# Shaping a nanobody against a DUF1493 family protein

Our target is a DUF1493 family protein from an unclassified Dyadobacter, and the sequence shown may be just one domain of it.

Target sequence: MDLTLDSVRNFLLIKCGILPERISLQANFHKDLGMTFDEIDLLLNFVSDETSIFFSRQVKENMSDFFDLLMYIKIKEIEISYESISYSDLEISFASLEDALVKFN

The binder is a nanobody (VHH) of 113 residues.

Starting design: QVQLVESGGGLVQPGRSLRLSCAASGYTISSNMMAWYRQAPGKQRELVASISSLGIRFYADSVKGRFTISRDNGKNTVYLQMNSLKPEDTAVYYCNVFLGNYWGQGTQVTVSS

Computed backbone of the complex, before any changes:
């Protein structure tokens, strides 16, 4: 598993023509980047292939920005890795999500 | 029929506490990530806190240390304990499945001196 922020940026540049510098945590897929649903679907399929995370149609339709994406990935990564252990005391700041995504290896 | 019903809002002075509840029916929350959102007038709805099926909790920086999300799977209910409330916390609060479409009417929280 080697999904990184750089791999997402590279995918978006190659497949969607989106310059890496336009990608930030708050960059809205539709409003800021002009992505169509088909392009968002391509991105999420790429992420699914790299992480084995399943994105339902409802999740795909409601995912608006990279914050949503990174948060969903981080939660699923933790749940897959630690499914048998309760983490009721684990608290994660939204501000740390970008760093957490960088470490998917 | 899935319904998520929010309650526990009200008018309170700054520095006071409120506890919001979200009762789910027609939907079992135990295996799903649940979240609280809020929307102030003229602003976009924003994520406030979320809790995974395993109890992993996430908070917006503006509420971390003051708000606590919790769940009671036996009661099919999610809670948001809001301490040290500020006028900036004034909003309609909604619960939902994270990235879900089961929006209820929400519960109004107003923090005013």
């Amino acid at each position: 598993m080697d999904l990184t922020l750089d791999s997402v940026r590279n995918f978006l540049l190659i497949k969607c023509g989106i310059l890496p510098e336009r990608i930030s945590l708050q960059a809205n897929f539709h409003k800021d980047l002009g992505m169509t649903f088909d392009e968002i679907d391509l991105l999420l399929n790429f992420v699914s292939d790299e992480t084995s995370i399943f994105f339902s149609r409802q999740v795909k339709e409601n995912m608006s920005d990279f914050f949503d994406l990174l948060m969903y990935i981080k939660i699923k990564e933790i749940e897959i890795s630690y499914e048998s252990i309760s983490y009721s005391d684990l608290e994660i700041s939204f501000a740390s999500l970008e760093d957490a995504l960088v470490k998917f290896n | 029929q899935v319904q998520l019903v929010e309650s526990g809002g009200g008018l309170v002075q700054p520095g006071r506490s409120l506890r919001l509840s979200c009762a789910a029916s027609g939907y079992t929350i135990s295996s799903n990530m649940m979240a609280w959102y809020r929307q102030a007038p003229g602003k976009q709805r924003e994520l406030v806190a979320s809790i995974s099926s395993l109890g992993i909790r996430f908070y917006a920086d503006s509420v971390k240390g003051r708000f606590t999300i919790s769940r009671d799977n036996g009661k099919n209910t999610v809670y948001l304990q809001m301490n040290s409330l500020k006028p900036e916390d004034t909003a309609v609060y909604y619960c939902n499945v994270f990235l879900g479409n089961y929006w209820g009417q929400g519960t109004q929280v107003t923090v005013s001196s």

The site combines a largely helical stretch of the target, from Q58 to E79, with a loop running from Y87 to S93. Numbering is sequential along each chain and follows no antibody scheme. All structures and outcomes here come from a prediction model, so real binding may differ.

Every mutation is made in the binder, and each variant is compared with the parent, meaning the best design so far.

## 1. I56T in CDR2

How would I56T change the interaction with the target?

Prediction: It would weaken it. In the parent, I56 lies against the target's I78, Y87, L90 and I92, a largely hydrophobic cluster. The variant cannot be placed reliably, but threonine is shorter and carries a hydroxyl, so it probably suits these neighbours poorly.

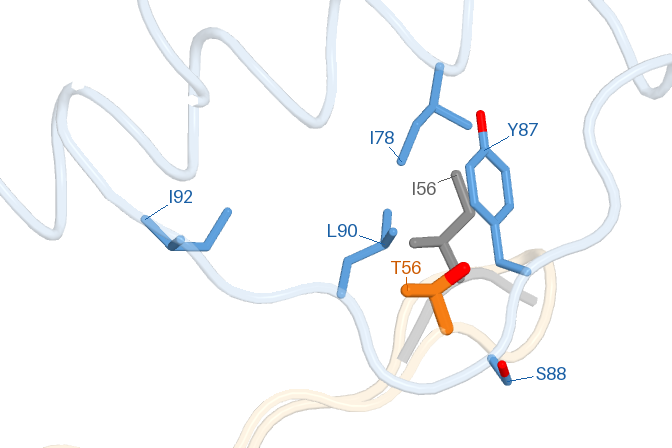
I56T beside the target's I78, Y87, L90 and I92, with the old side chain gray, the new one orange and target residues blue. The close-ups each come from a single predicted structure, whose polar contacts are dashed; the text goes by what most predictions agree on, which may be fewer bonds.

## 2. R57Q in CDR2

Would the R57Q variant be preferred over the parent for engaging the target?

Prediction: No, the parent is expected to bind better. R57 forms a salt bridge with the target's E91 and a hydrogen bond to the backbone of S88, while its own backbone pairs with L90 and I92. Neutral glutamine cannot form a salt bridge, but without a dependable pose we cannot say that this is the cause.

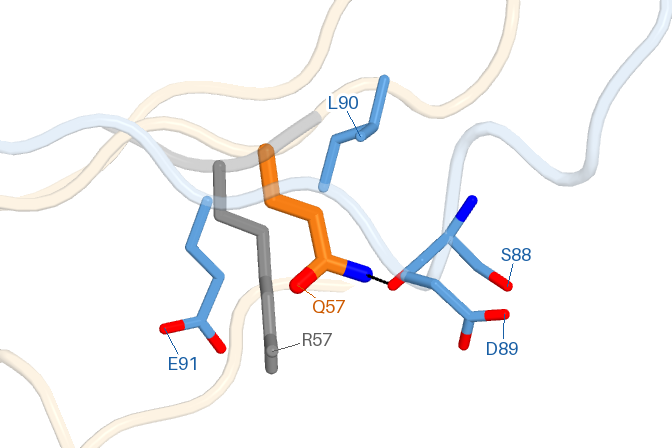
R57Q with the target's S88, D89, L90 and E91.

## 3. Y59F in CDR2

Does Y59F improve binding, or is it a liability?

Prediction: Neither; it is modelled as neutral, and the parent stays. Like tyrosine, phenylalanine rests on the target's E91 and makes a backbone hydrogen bond with I92, and it adds another with F94. Elsewhere, gains at the target's E79 and Q58 come with lost packing on F67 and M71. The hydroxyl appears dispensable.

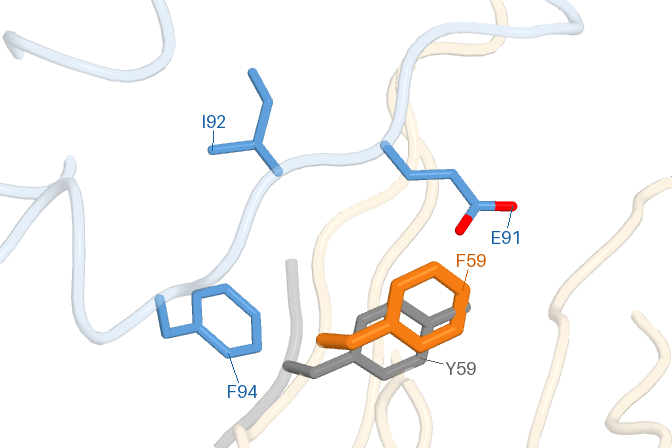
Y59F with the target's E91, I92 and F94.

## 4. S53F in CDR2

How would S53F change the interaction with the target?

Prediction: It would weaken it. S53 only grazes the target's E79, and the variant has no well-defined placement. A large nonpolar ring may be awkward beside that carboxylate, though the contacts do not settle the matter.

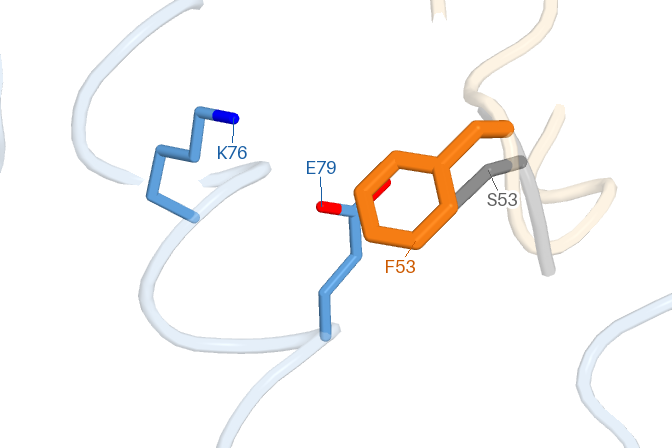
S53F near the target's K76 and E79.

## 5. I56Y in CDR2

Would the I56Y variant be preferred over the parent?

Prediction: No, the parent should bind better. Tyrosine puts a broad ring and a hydroxyl where isoleucine meets the target's I78, Y87, L90 and I92, and the resulting pose is uncertain. Since both a smaller and a larger residue fare worse, this cluster seems selective about shape.

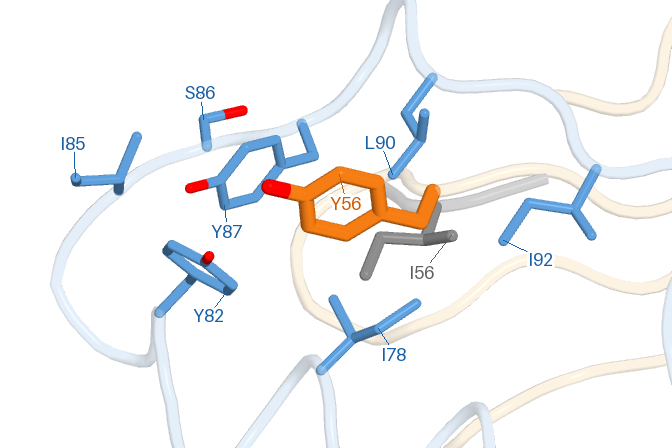
I56Y laid onto the parent's pose, among target residues including I78, Y87, L90 and I92.

## 6. F98I in CDR3

Does F98I improve binding, or is it a liability?

Prediction: It is a likely liability. F98 rests on the target's M71, and aromatic rings often pack well against methionine. Isoleucine remains hydrophobic but lacks the flat face and the reach. That is a plausible explanation only, as the variant yields no trustworthy complex.

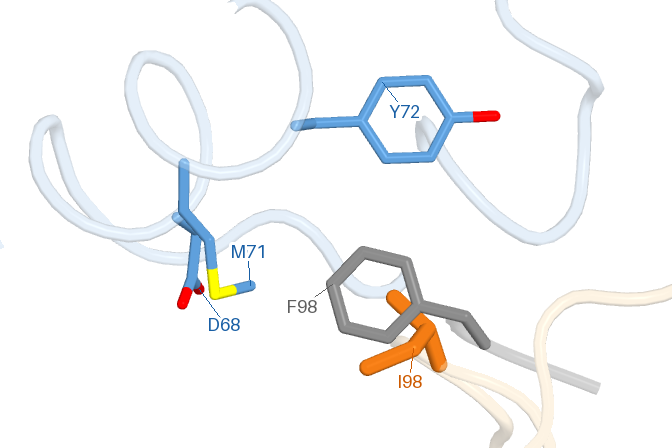
F98I with the target's D68, M71 and Y72.

## 7. R57I in CDR2

How would R57I change the interaction with the target?

Prediction: It likely would not change it, and the parent stays. Isoleucine cannot reproduce arginine's salt bridge with the target's E91 or any side-chain hydrogen bond. The variant's pose is unresolved, so the tie deserves caution, but it suggests that lost charge alone does not explain R57Q.

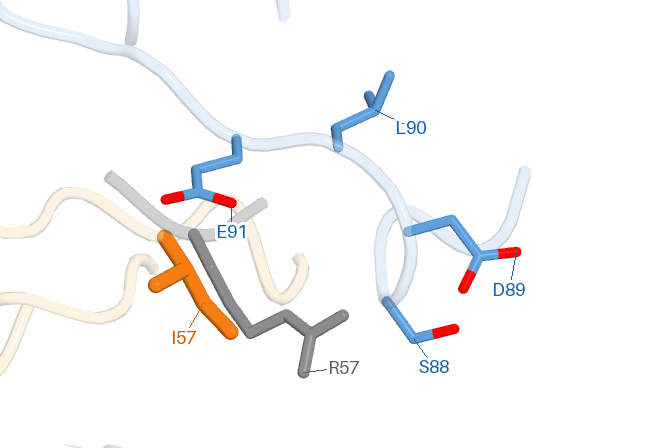
R57I with the target's S88, D89, L90 and E91.

## 8. F98Q in CDR3

Would the F98Q variant be preferred over the parent?

Prediction: No, the parent is expected to bind better. A flexible, polar amide replaces the ring that covers the target's M71, and no clear binding arrangement emerges. Together with F98I, this suggests that the ring offers something neither substitute supplies.

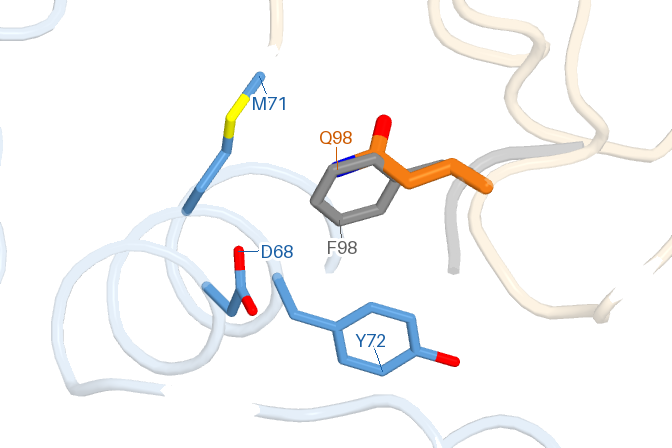
F98Q laid onto the parent's pose, beside the target's D68, M71 and Y72.

## 9. F58W in CDR2

Does F58W improve binding, or is it a liability?

Prediction: It improves modelled binding, and this variant becomes the parent. The binder's F58 packs against the target's M71, I92 and F94. Tryptophan keeps M71 and I92 and trades F94 for F67, so its larger ring system may better fill the hydrophobic space between helix and loop. Farther away, the binder's N101 gains a hydrogen bond to the target's Q58, which may also contribute.

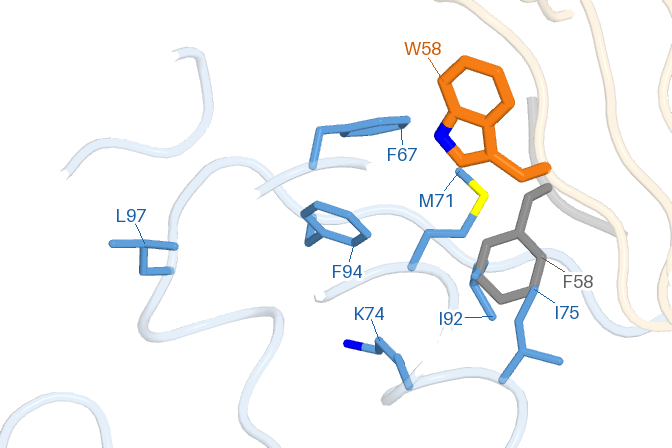
F58W among target residues including F67, M71, I92 and F94.

## 10. F98W in CDR3

How would F98W change the interaction with the target?

Prediction: It would weaken it. In the new parent, F98 touches the target's M71 and Y72, and tryptophan touches both as well. The losses lie elsewhere: the binder's I56 leaves the target's I75, and N101 gives up its hydrogen bond and packing with the target's Q58. The extra bulk may disturb how the binder sits, leaving phenylalanine the best fit tried here.

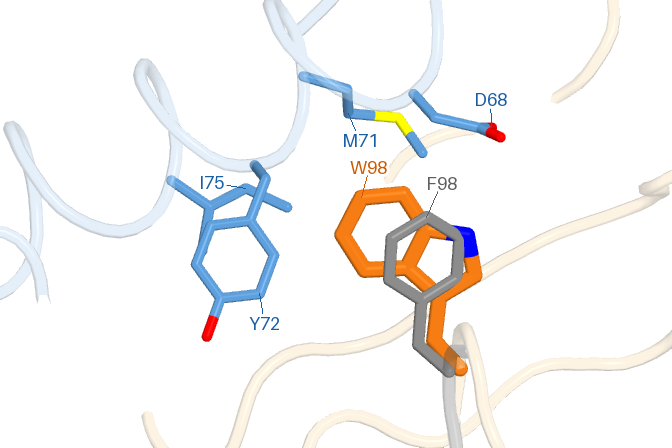
F98W with the target's D68, M71, Y72 and I75.

## 11. I56V in CDR2

Would the I56V variant be preferred over the parent?

Prediction: No, the parent should bind better. I56 now spans the target's helical I75 and I78 and its loop residues Y87, L90 and I92. Valine, shorter by one carbon, keeps only the helix contacts, and the binder's L99 also loses the target's V59. Isoleucine seems to have the length and shape to join helix and loop.

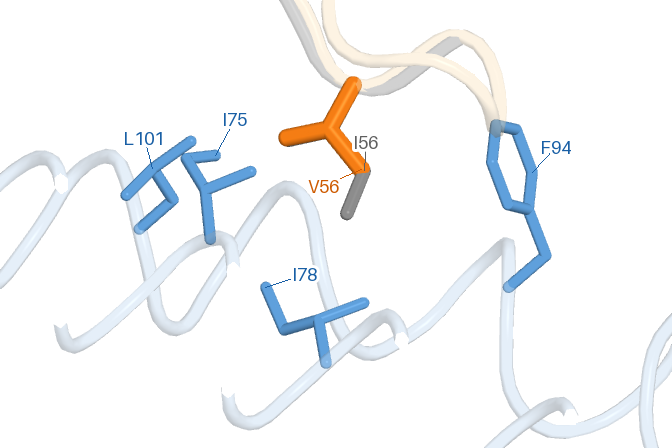
I56V, with the parent laid onto the variant's pose, near the target's I75, I78, F94 and L101.

## 12. Y59W in CDR2

Does Y59W improve binding, or is it a liability?

Prediction: It is expected to be a liability. The binder's Y59 lies against the target's E91, whereas the tryptophan variant cannot be positioned with any certainty. Phenylalanine is tolerated here, so the trouble is more likely the wider ring system than the missing hydroxyl.

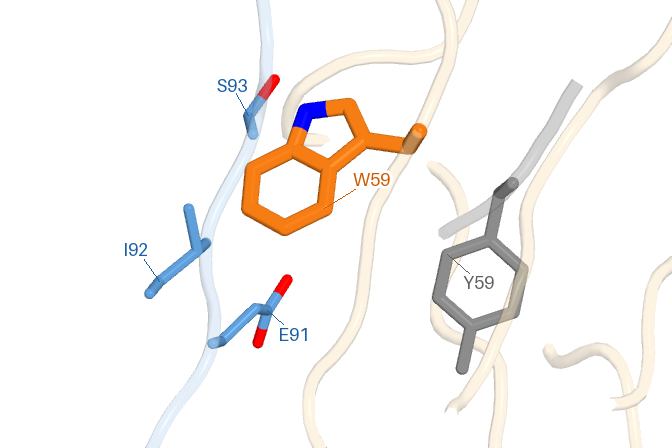
Y59W with the target's E91, I92 and S93.

## 13. L99P in CDR3

How would L99P change the interaction with the target?

Prediction: It would weaken it. L99 packs against the target's V59, N62, M63 and D68, and its backbone hydrogen-bonds to N62. Proline touches just V59 and Y72, and the pose shifts.

The binder's Y27 and T28 now reach the target's Q58, and L54 gains a backbone hydrogen bond to E79. However, the binder's I56 loses I75, and its W58 loses F67 and M71. Proline's short, rigid ring probably reshapes CDR3 at the expense of central hydrophobic packing.

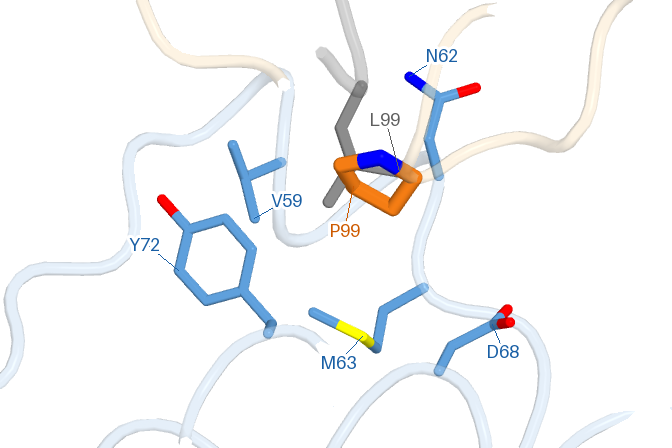
L99P with the target's V59, N62, M63, D68 and Y72.

## 14. R57W in CDR2

Would the R57W variant be preferred over the parent?

Prediction: No, the parent is expected to bind far better. R57 still hydrogen-bonds to the backbone of the target's S88 and pairs with L90 and I92, although this parent shows no salt bridge to E91. With tryptophan, no credible pose is found. Its bulk may obstruct the close approach that backbone pairing requires.

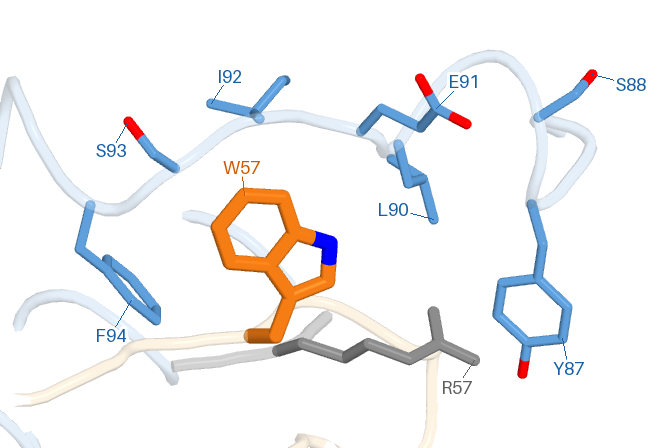
R57W beside target residues including Y87, S88, L90, E91 and I92.

## 15. G100S in CDR3

Does G100S improve binding, or is it a liability?

Prediction: It improves modelled binding, and the variant becomes the parent, carrying F58W with it. Glycine only brushes the target's Q58 and N62, whereas serine packs against Q58. Contact with the target's Y72 passes from the binder's F98 to L99, and hydrogen bonds from L99 to N62 and from N101 to the target's Q58 disappear. A small polar side chain may suit this polar edge and steady the loop, but the contacts alone do not explain the gain.

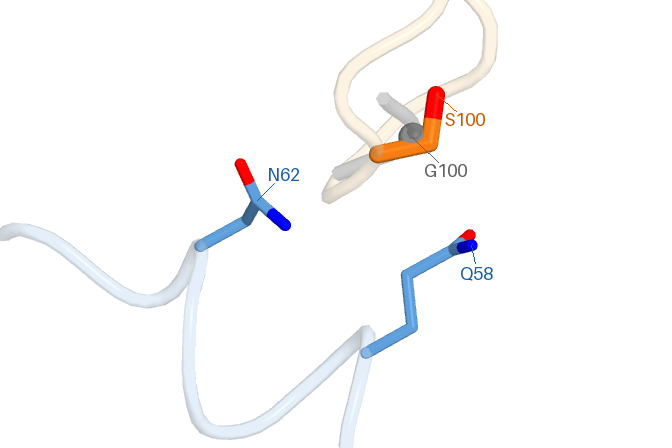
G100S with the target's Q58 and N62.

## 16. R57K in CDR2

How would R57K change the interaction with the target?

Prediction: It likely would not change it, so arginine stays. Lysine, also long and positively charged, preserves the backbone pairing with the target's L90 and I92 but drops the hydrogen bond to S88. That bond appears to matter little.

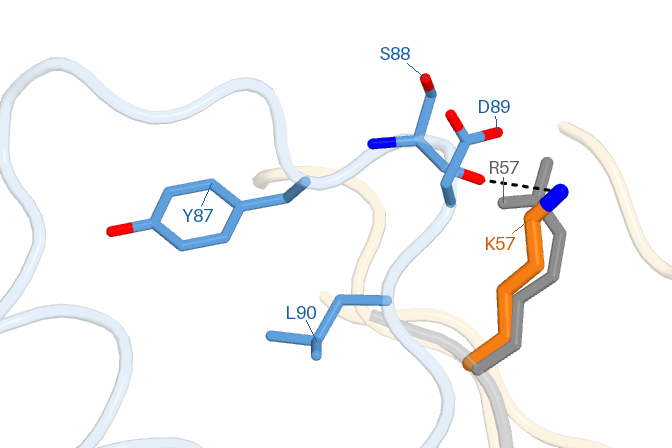
R57K with the target's Y87, S88, D89 and L90.

## 17. S100I in CDR3

Would the S100I variant be preferred over the parent?

Prediction: No, the parent should bind better. Isoleucine keeps serine's packing on the target's Q58 and adds a backbone hydrogen bond to it. The binder's L99 regains its hydrogen bond to the target's N62, and N101 packs there too. These gains do not account for the result; a bulky, branched hydrophobic group may simply suit this polar edge less well.

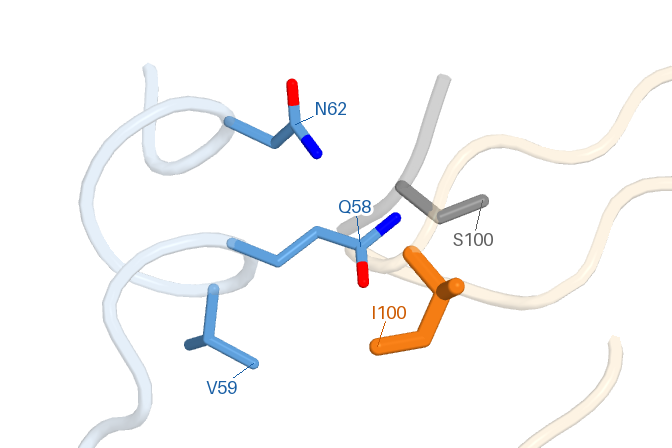
S100I with the target's Q58, V59 and N62.

## 18. M33I in CDR1

Does M33I improve binding, or is it a liability?

Prediction: It improves modelled binding, and joins F58W and G100S in the parent. Methionine lies against the target's M71 and I75, while isoleucine keeps I75 and exchanges M71 for Y72. The branched, less flexible side chain may sit more snugly on this hydrophobic face of the helix.

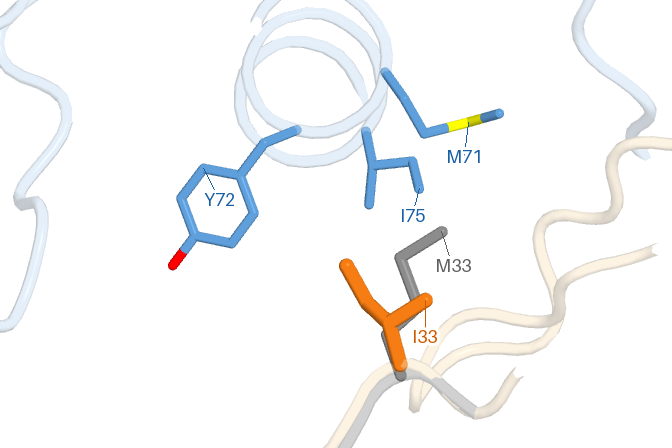
M33I with the target's M71, Y72 and I75.

## 19. R57K in CDR2

How would R57K change the interaction now that the parent carries M33I?

Prediction: It likely would not change it, and arginine is retained. This time lysine keeps both the hydrogen bond to the target's S88 backbone and the pairing with L90 and I92. Lysine ties with or without the S88 bond, which supports a minor role for it.

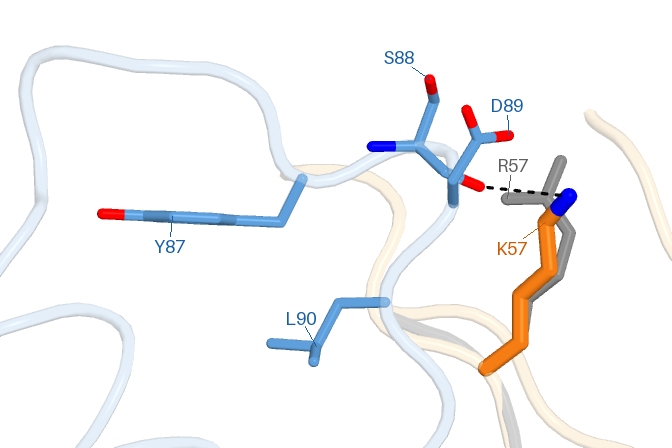
R57K beside the target's Y87, S88, D89 and L90.

## What this target wants from a binder

The best design overall is M33I/F58W/G100S. It is predicted to bind far better than the starting design, with moderate confidence in the modelled interface.

Final design: QVQLVESGGGLVQPGRSLRLSCAASGYTISSNIMAWYRQAPGKQRELVASISSLGIRWYADSVKGRFTISRDNGKNTVYLQMNSLKPEDTAVYYCNVFLSNYWGQGTQVTVSS

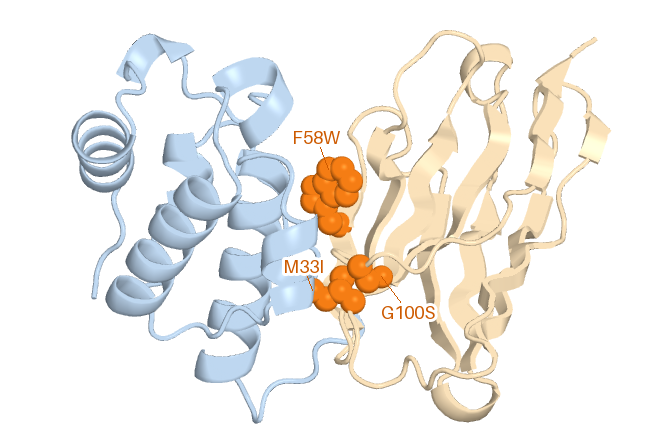
The final complex, with the target pale blue, the binder pale orange and the side chains that differ from the start shown as orange spheres.

The predictions favor closely fitted hydrophobic side chains at the centre. In CDR2, isoleucine at 56 links the target's I75 and I78 to Y87 and I92, and tryptophan at 58 covers F67, M71 and I92. In CDR1, isoleucine at 33 meets Y72 and I75. In CDR3, phenylalanine at 98 lies on D68 and M71, while leucine at 99 reaches the target's V59, N62, M63, D68 and Y72.

Along the target's loop, the favored designs keep the backbone of binder position 57 paired with L90 and I92. Arginine and lysine serve equally there, and isoleucine's tie is less certain. Binder position 59 accepts tyrosine or phenylalanine against E91, and serine is the preferred residue at 100, beside the target's Q58.

The predictions disfavor changing the size or shape of I56 or F98, proline at 99, glutamine at 57, and extra bulk such as phenylalanine at 53, tryptophan at 57 or 59, or isoleucine at 100. On this surface, how a side chain fits appears to matter more than how many contacts it adds.